The target was a DUF1330 domain-containing protein from Hyphomonadaceae: MPAFIVATVEIQDLDKFKAYATTIAGLAEQYGGESVVKGAAIDVLEGSAPAGERIVVTRFPDEASARAYIADPVYADGKARRAGAATVCMRLVVT

The starting binder was a nanobody (VHH): EVQLVESGGGVVQPGGSLRLSCAASGFTFSKYIMYWYRQAAGIERELIAAIFSDGSTYYVDSVKGRFTISRDNSENTMYLQMNSLRAEDTGLYYCARLDLRFRGGRLLEPTLSWGQGTLVTVSS

Structure prediction before any mutation:
Amino acid sequence: MPAFIVATVEIQDLDKFKAYATTIAGLAEQYGGESVVKGAAIDVLEGSAPAGERIVVTRFPDEASARAYIADPVYADGKARRAGAATVCMRLVVT
Amino acid sequence: EVQLVESGGGVVQPGGSLRLSCAASGFTFSKYIMYWYRQAAGIERELIAAIFSDGSTYYVDSVKGRFTISRDNSENTMYLQMNSLRAEDTGLYYCARLDLRFRGGRLLEPTLSWGQGTLVTVSS
Repeated sequence: MPAFIVATVEIQDLDKFKAYATTIAGLAEQYGGESVVKGAAIDVLEGSAPAGERIVVTRFPDEASARAYIADPVYADGKARRAGAATVCMRLVVT
Repeated sequence: EVQLVESGGGVVQPGGSLRLSCAASGFTFSKYIMYWYRQAAGIERELIAAIFSDGSTYYVDSVKGRFTISRDNSENTMYLQMNSLRAEDTGLYYCARLDLRFRGGRLLEPTLSWGQGTLVTVSS
């Protein structure tokens, strides 16, 4: 029952966003996470999206692993460093 | 039953060093990410360092370069070497493990298992 964390990201402060990314580097892998989409730019086929929006998709073995990743204290610290640096919408999809 | 026992705290002058230990039992220690937290008087516990199962490490900015986290999986023990101690490092130091629990296949709210804490006092 794989689970996916799907995030849309609009970066306002690249240096702070990089600090977040550095903080959490390798953390998803500790929970079996595998990167599927690594911050790819979006080409809008229907509807609208913010200019420069990117998408990140990470696949986890199950829902529990994805939730453990988000619950990890190191993730929380990284998220705090991201404050004000990006608009992020993050969704969990369980298949 | 998960048990975490911190030791090695004490009184030290500014600039001094201490080495804390966290003895773990009741789980497969080598498979878990382990954390050090500290709590100053009147403040909530704060994450200060983590050590991953592969040995990689994480530090918050306030301790980076001064503290070193390590683990000895053969002894089920995590360590925190604290150098260049400052008055603001005074507090209770806890080791912690993230607990994931399930009921009927549903993940309950994640929690942390804690030790009793070991007191570090940095005073002139």

The site was a mostly helical surface spanning target residues 23 to 31 and 63 to 81. The nanobody's CDR1, CDR2 and framework met target Gln30, Tyr31, the Asp72-Pro73-Val74 stretch and the charged pair Asp77 and Arg81, while CDR3 lay along target Ala64, Arg67, Ala68 and Ala71. Numbering is sequential along each chain and follows no antibody scheme.

Each candidate was compared with the parent sequence, the best design at that point. All structures and binding effects here were computed, and would need experiments to confirm them.

The first candidate combined L98G and F102I in CDR3, where Leu98 grazed target Tyr31, Ala68, Ala71 and Asp72, and Phe102 rested on target Ala64. The model indicated greatly impaired binding. No reliable pose emerged, so new contacts could not be read. Lost hydrophobic surface or a looser loop might have been responsible.

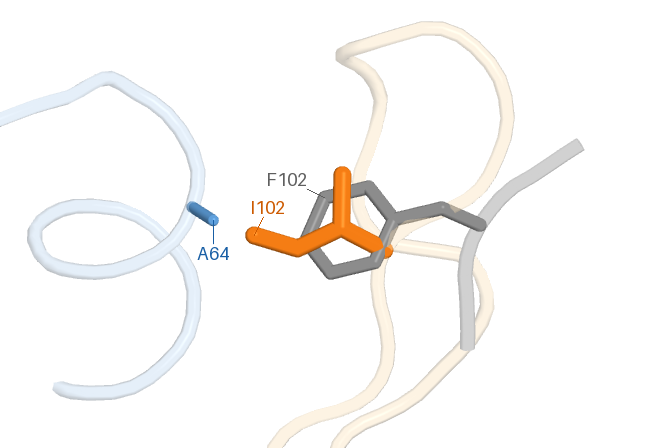
F102I beside target Ala64, with the old side chain gray, the new one orange and the target blue. In every panel, a dashed line is a polar contact in that particular model; some don't hold up in repeat predictions, and the text doesn't count them.

I33V shortened a CDR1 residue that lay against target Gln30 and Tyr31. Computed binding was weaker, and the nanobody could not be placed with confidence. Valine is just one carbon smaller, which suggests that the reach of isoleucine mattered.

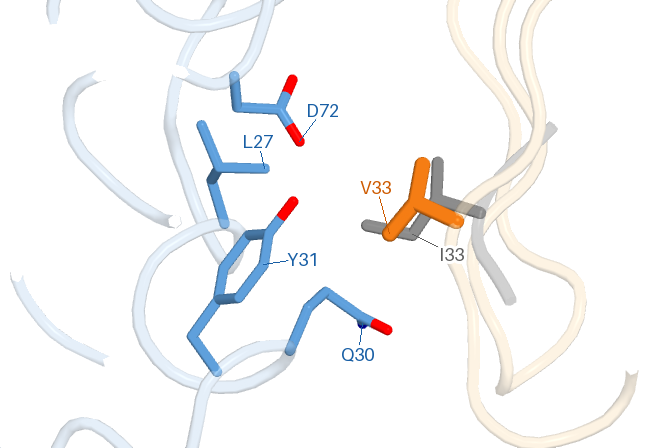
I33V with target Leu27, Gln30, Tyr31 and Asp72.

S53Y enlarged a CDR2 serine that hydrogen-bonded to target Gln30. Per the model, recognition probably stayed about the same. The tyrosine leaned on Gln30 and bonded to its backbone, but binder Phe52 lost contact with target Val74, perhaps offsetting the gain. The replacement was not kept.

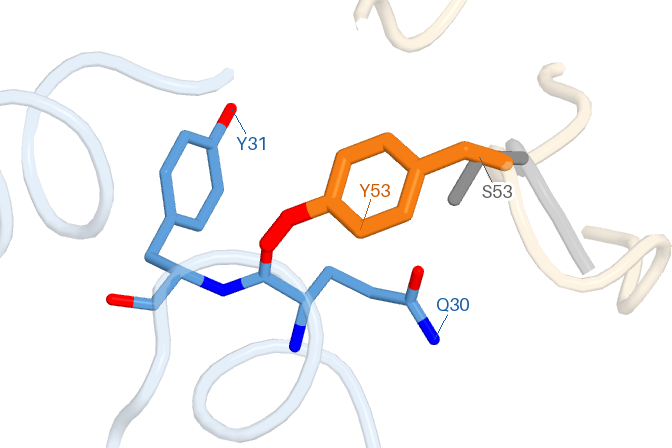
S53Y with target Gln30 and Tyr31.

Next came Y35R with Y58F. In CDR1, Tyr35 hydrogen-bonded to target Asp72 and packed against it and Pro73. In CDR2, Tyr58 touched target Thr23, Val74 and Asp77 and hydrogen-bonded to Asp77 and Arg81. The prediction was a far worse binder, with no dependable pose. Phenylalanine lacks the hydroxyl for those bonds, and arginine, although opposite in charge to Asp72, may be a poor substitute for a ring against proline. Either could have contributed.

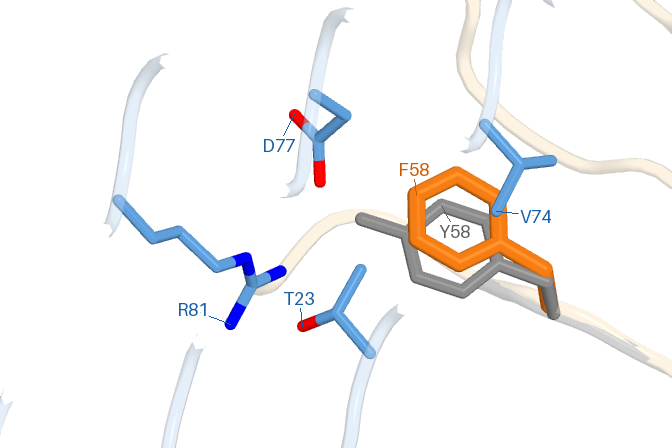
Y58F laid onto the parent's pose, with target Thr23, Val74, Asp77 and Arg81.

L98Y put an aromatic ring where the CDR3 leucine lightly brushed target Tyr31, Ala68, Ala71 and Asp72. Modelled engagement fell far below that of the parent sequence, and the complex was left uncertain. The space may have been too confined for a rigid ring with a polar tip.

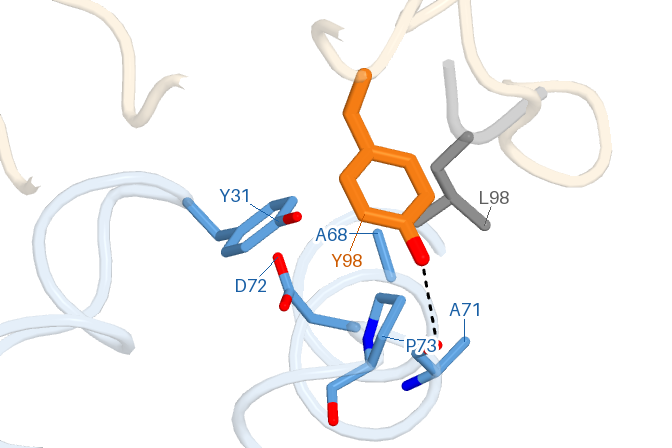
L98Y among target Tyr31, Ala68, Ala71, Asp72 and Pro73.

S53I and L107F changed the CDR2 serine bonded to target Gln30 and a CDR3 leucine resting on target Arg67. Predicted affinity improved greatly, and this became the parent sequence. Binder Ile53 packed against Gln30, and both it and binder Asp54 made backbone hydrogen bonds to that residue. Phe107 spread over target Glu63, Ala64 and Arg67, and binder Leu98 settled onto target Ala68 and Ala71, though binder Phe102 lost Ala64. Broader nonpolar packing was the likely benefit, since even polar side chains offer carbon stems to pack against, but neither replacement could be credited alone.

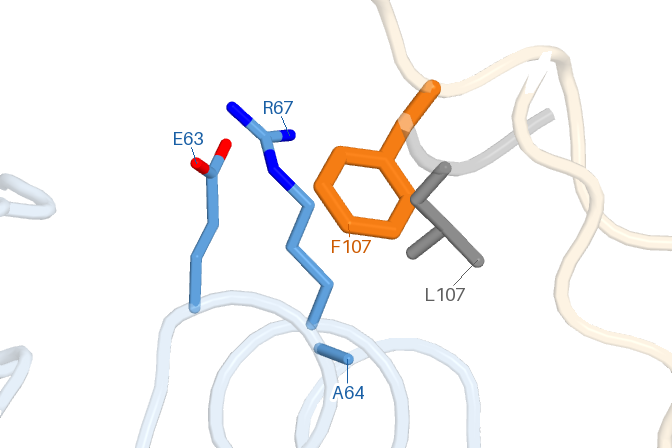
L107F with target Glu63, Ala64 and Arg67.

S56G and Y59F altered two CDR2 residues that had no persistent contact with the target. The model indicated improved binding, and both were carried forward. Neither new residue engaged the target, and binder Phe52 lost its contact with target Val74, so the contacts did not explain the gain.

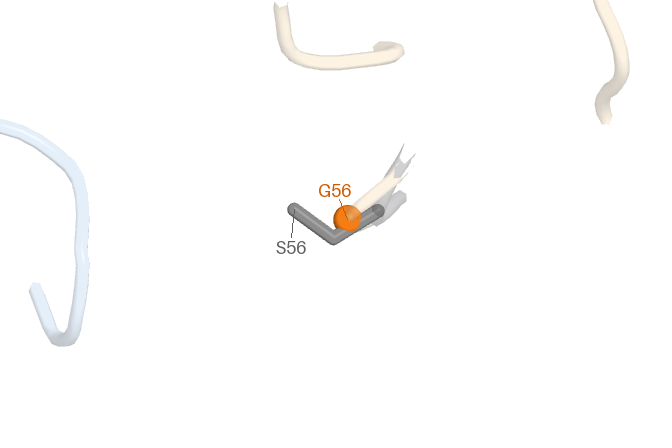
S56G, with no target residue near enough to draw.

I53N placed an amide at the CDR2 position that packed against target Gln30 and made a backbone hydrogen bond to it. Computed binding was much weaker. Asn53 kept the bond but lost the packing, binder Asp54 lost its own backbone bond to Gln30, and binder Leu100 came away from target Ala64 and Arg67. Since tyrosine had been no better than serine, the position seemed to prefer an aliphatic side chain over mere bulk.

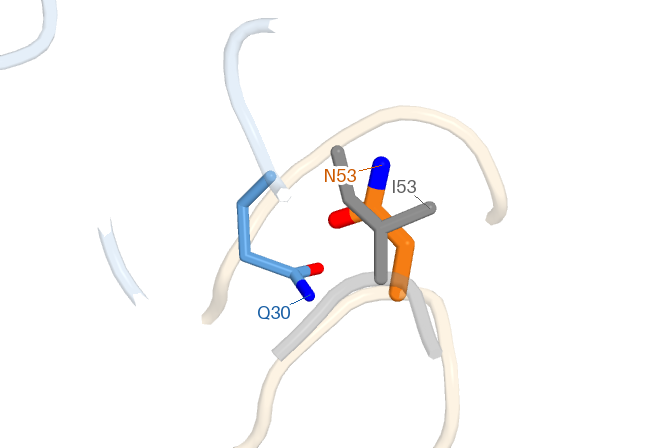
I53N beside target Gln30.

Y35M was paired with F107V. Binder Tyr35 held target Asp72 and Pro73, while Phe107 covered target Glu63, Ala64 and Arg67. Per the model, the pair probably impaired recognition severely, and no trustworthy pose was found. Methionine cannot reproduce the hydroxyl's hydrogen bond and valine has little reach, so two separate patches may have suffered together.

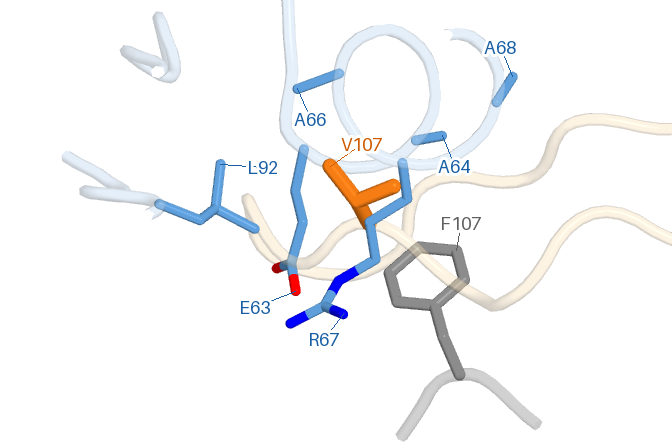
F107V laid onto the parent's pose, with target residues including Glu63, Ala64 and Arg67.

Y35L and A50K changed the same tyrosine over target Asp72 and Pro73, along with a CDR2 alanine that only just reached target Val74. This candidate was predicted to be a far worse binder, and its placement was unresolved. Besides the loss of the tyrosine, a long charged lysine may have been hard to accommodate near that nonpolar valine.

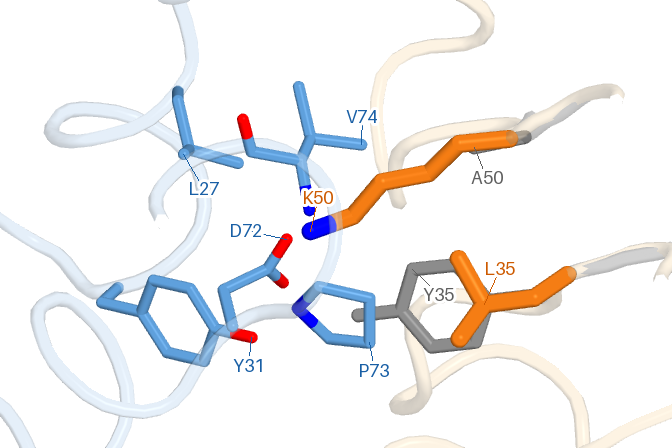
Y35L and A50K laid onto the parent's pose, with target Leu27, Tyr31, Asp72, Pro73 and Val74.

Y35G, on its own, removed the CDR1 side chain that met target Asp72 and Pro73. Modelled engagement dropped sharply, with no convincing pose. This candidate isolated position 35 and suggested that the ring and hydroxyl anchored the interface, although glycine could also have destabilized the nanobody's own strand.

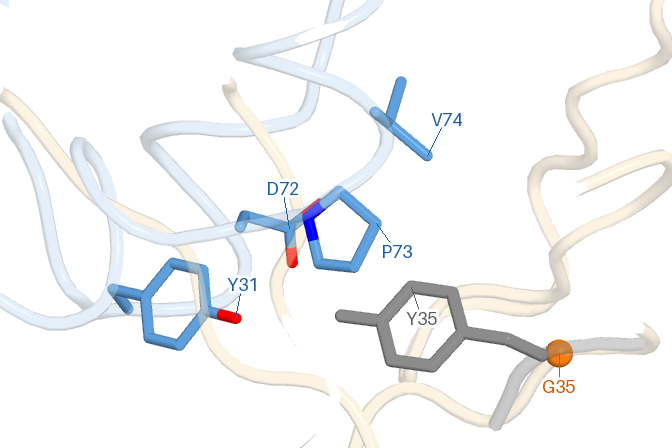
Y35G laid onto the parent's pose, with target Tyr31, Asp72, Pro73 and Val74.

F52M exchanged a CDR2 ring lying on target Leu27 and Gln30 for a flexible chain. Predicted affinity was essentially unchanged. Methionine touched the same residues, implying that nonpolar coverage sufficed without aromaticity. The parent sequence kept Phe52.

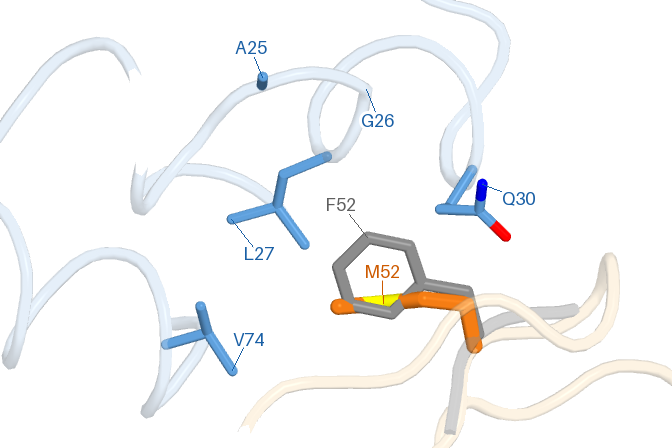
F52M with target Ala25, Gly26, Leu27, Gln30 and Val74.

P110A replaced a CDR3 proline that sat against target Ala71. The model indicated improved binding, and this became the parent sequence. Ala110 scarcely reached Ala71, binder Phe102 gained target Glu63, and binder Phe107 gave up Glu63 and Ala64. The contacts offered no clear explanation, but releasing proline's backbone constraint may have let the loop sit more comfortably.

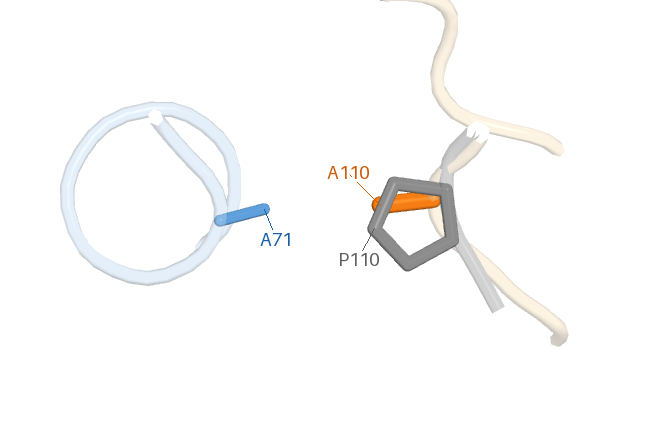
P110A beside target Ala71.

F52Y and F107L added a hydroxyl to the CDR2 ring on target Leu27 and Gln30 and restored leucine at the CDR3 position on target Arg67. Computed binding was weaker. Both kept those contacts, and Tyr52 added target Gly26. However, binder Leu98 moved from target Ala68 and Ala71 to Pro73, which binder Tyr37 no longer touched. That rearrangement may have been the cost, though it could not be assigned to either replacement.

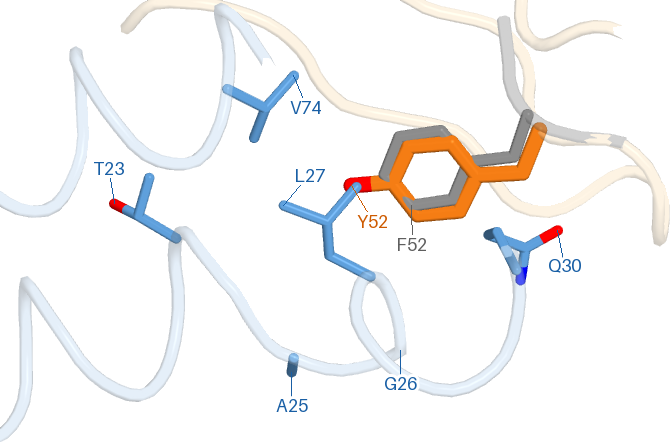
F52Y with target residues including Gly26, Leu27 and Gln30.

I33E came with L98V. Binder Ile33 lay against target Gln30 and Tyr31, and Leu98 against target Ala68 and Ala71. Per the model, recognition was probably greatly impaired, and no reliable complex formed. Burying a carboxylate is costly, and valine may have fallen short of the alanines. Either would fit the earlier results at these positions.

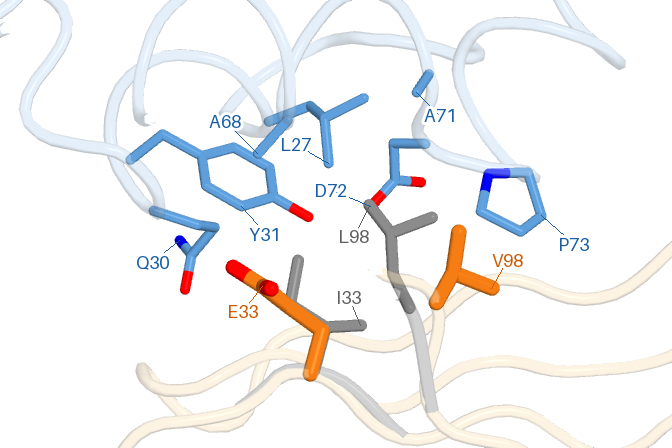
I33E and L98V laid onto the parent's pose, with target residues including Gln30, Tyr31, Ala68 and Ala71.

Y58R replaced the CDR2 tyrosine that touched target Thr23, Val74 and Asp77 and bonded to Asp77 and Arg81. Modelled engagement was comparable to that of the parent sequence, which was retained. Arginine still packed against Thr23 and Val74 and bonded instead to the backbone of target Thr23 and Ala25. Binder Phe52 took over from binder Leu47 on Val74, while binder Lys64 came near the like-charged target Arg81. The new interactions apparently balanced the losses.

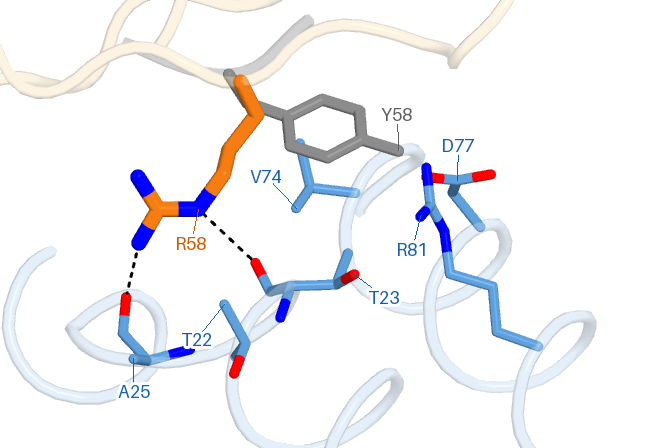
Y58R with target Thr22, Thr23, Ala25, Val74, Asp77 and Arg81.

L98S and L100P changed two CDR3 leucines, the first on target Ala68 and Ala71 and the second on target Ala64, Arg67 and Ala68. Expected binding was far worse, with no settled pose. Serine offers little nonpolar surface and proline restricts the backbone, so the pair plausibly undid the loop's fit along the helix.

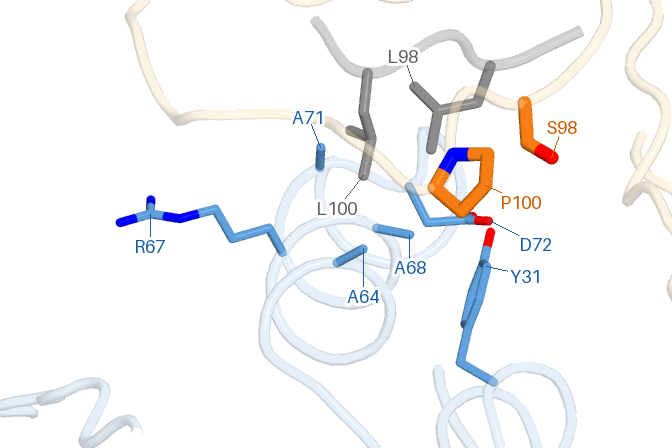
L98S and L100P laid onto the parent's pose, with target residues including Ala64, Arg67, Ala68 and Ala71.

I33T and Y35A put smaller side chains in CDR1, where Ile33 met target Gln30 and Tyr31 and Tyr35 met target Asp72 and Pro73. Predicted affinity was greatly reduced, and the binding geometry was uncertain. Each position had already been sensitive to shortening alone, so lost packing at both was a reasonable inference.

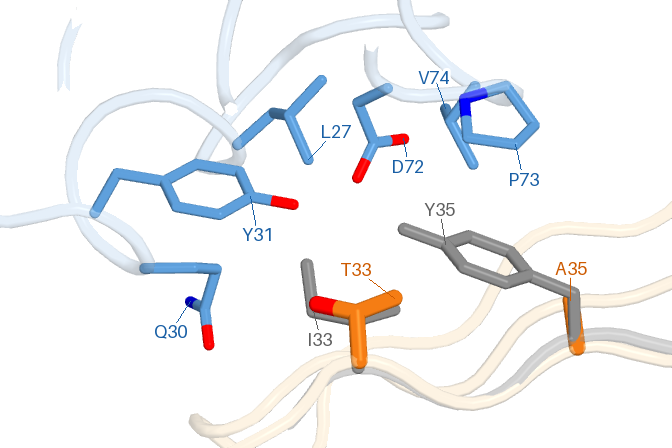
I33T and Y35A laid onto the parent's pose, with target residues including Gln30, Tyr31, Asp72 and Pro73.

The best design carried S53I, S56G, Y59F, L107F and P110A. It had a confidently modelled interface and was predicted to bind far better than the start: EVQLVESGGGVVQPGGSLRLSCAASGFTFSKYIMYWYRQAAGIERELIAAIFIDGGTYFVDSVKGRFTISRDNSENTMYLQMNSLRAEDTGLYYCARLDLRFRGGRFLEATLSWGQGTLVTVSS

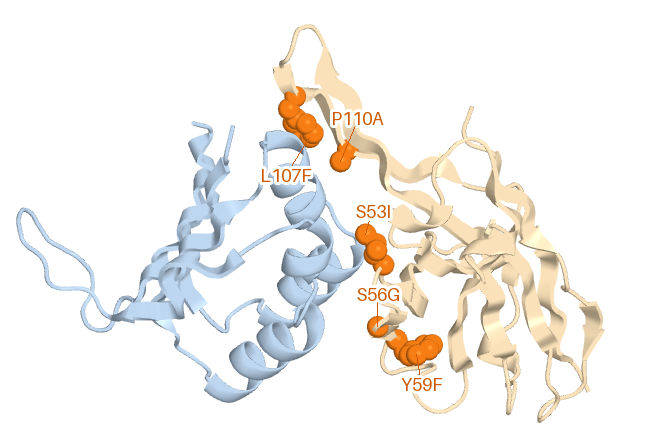
The whole final complex, with the target pale blue, the binder pale orange and side chains that differ from the start as orange spheres.

Overall, the predictions favored a largely nonpolar binder face with a few well-placed polar groups. At its center, binder Tyr35 bonded to target Asp72 and joined binder Tyr37, Leu47 and Leu112 around target Pro73. Isoleucine was favored at binder positions 33 and 53, against target Gln30, which binder Asp54 also hydrogen-bonded. The target's alanine-rich helix was best matched by hydrophobic CDR3 residues, with leucine at 98 and 100 and phenylalanine at 102 and 107, although only position 98 of these was varied alone.

The predictions allowed more freedom elsewhere on the binder. Position 52 accepted phenylalanine or methionine, and position 58 accepted tyrosine or arginine, both able to pack and hydrogen-bond, near the salt bridge from binder Asp61 to target Arg81. Alanine was preferred to proline at 110, and Gly56 with Phe59 was favored as a pair. The clearest things to avoid were removing Tyr35, shortening Ile33, and placing asparagine at 53 or tyrosine at 98. Every pair of replacements that shrank Leu98 was also predicted to bind far worse.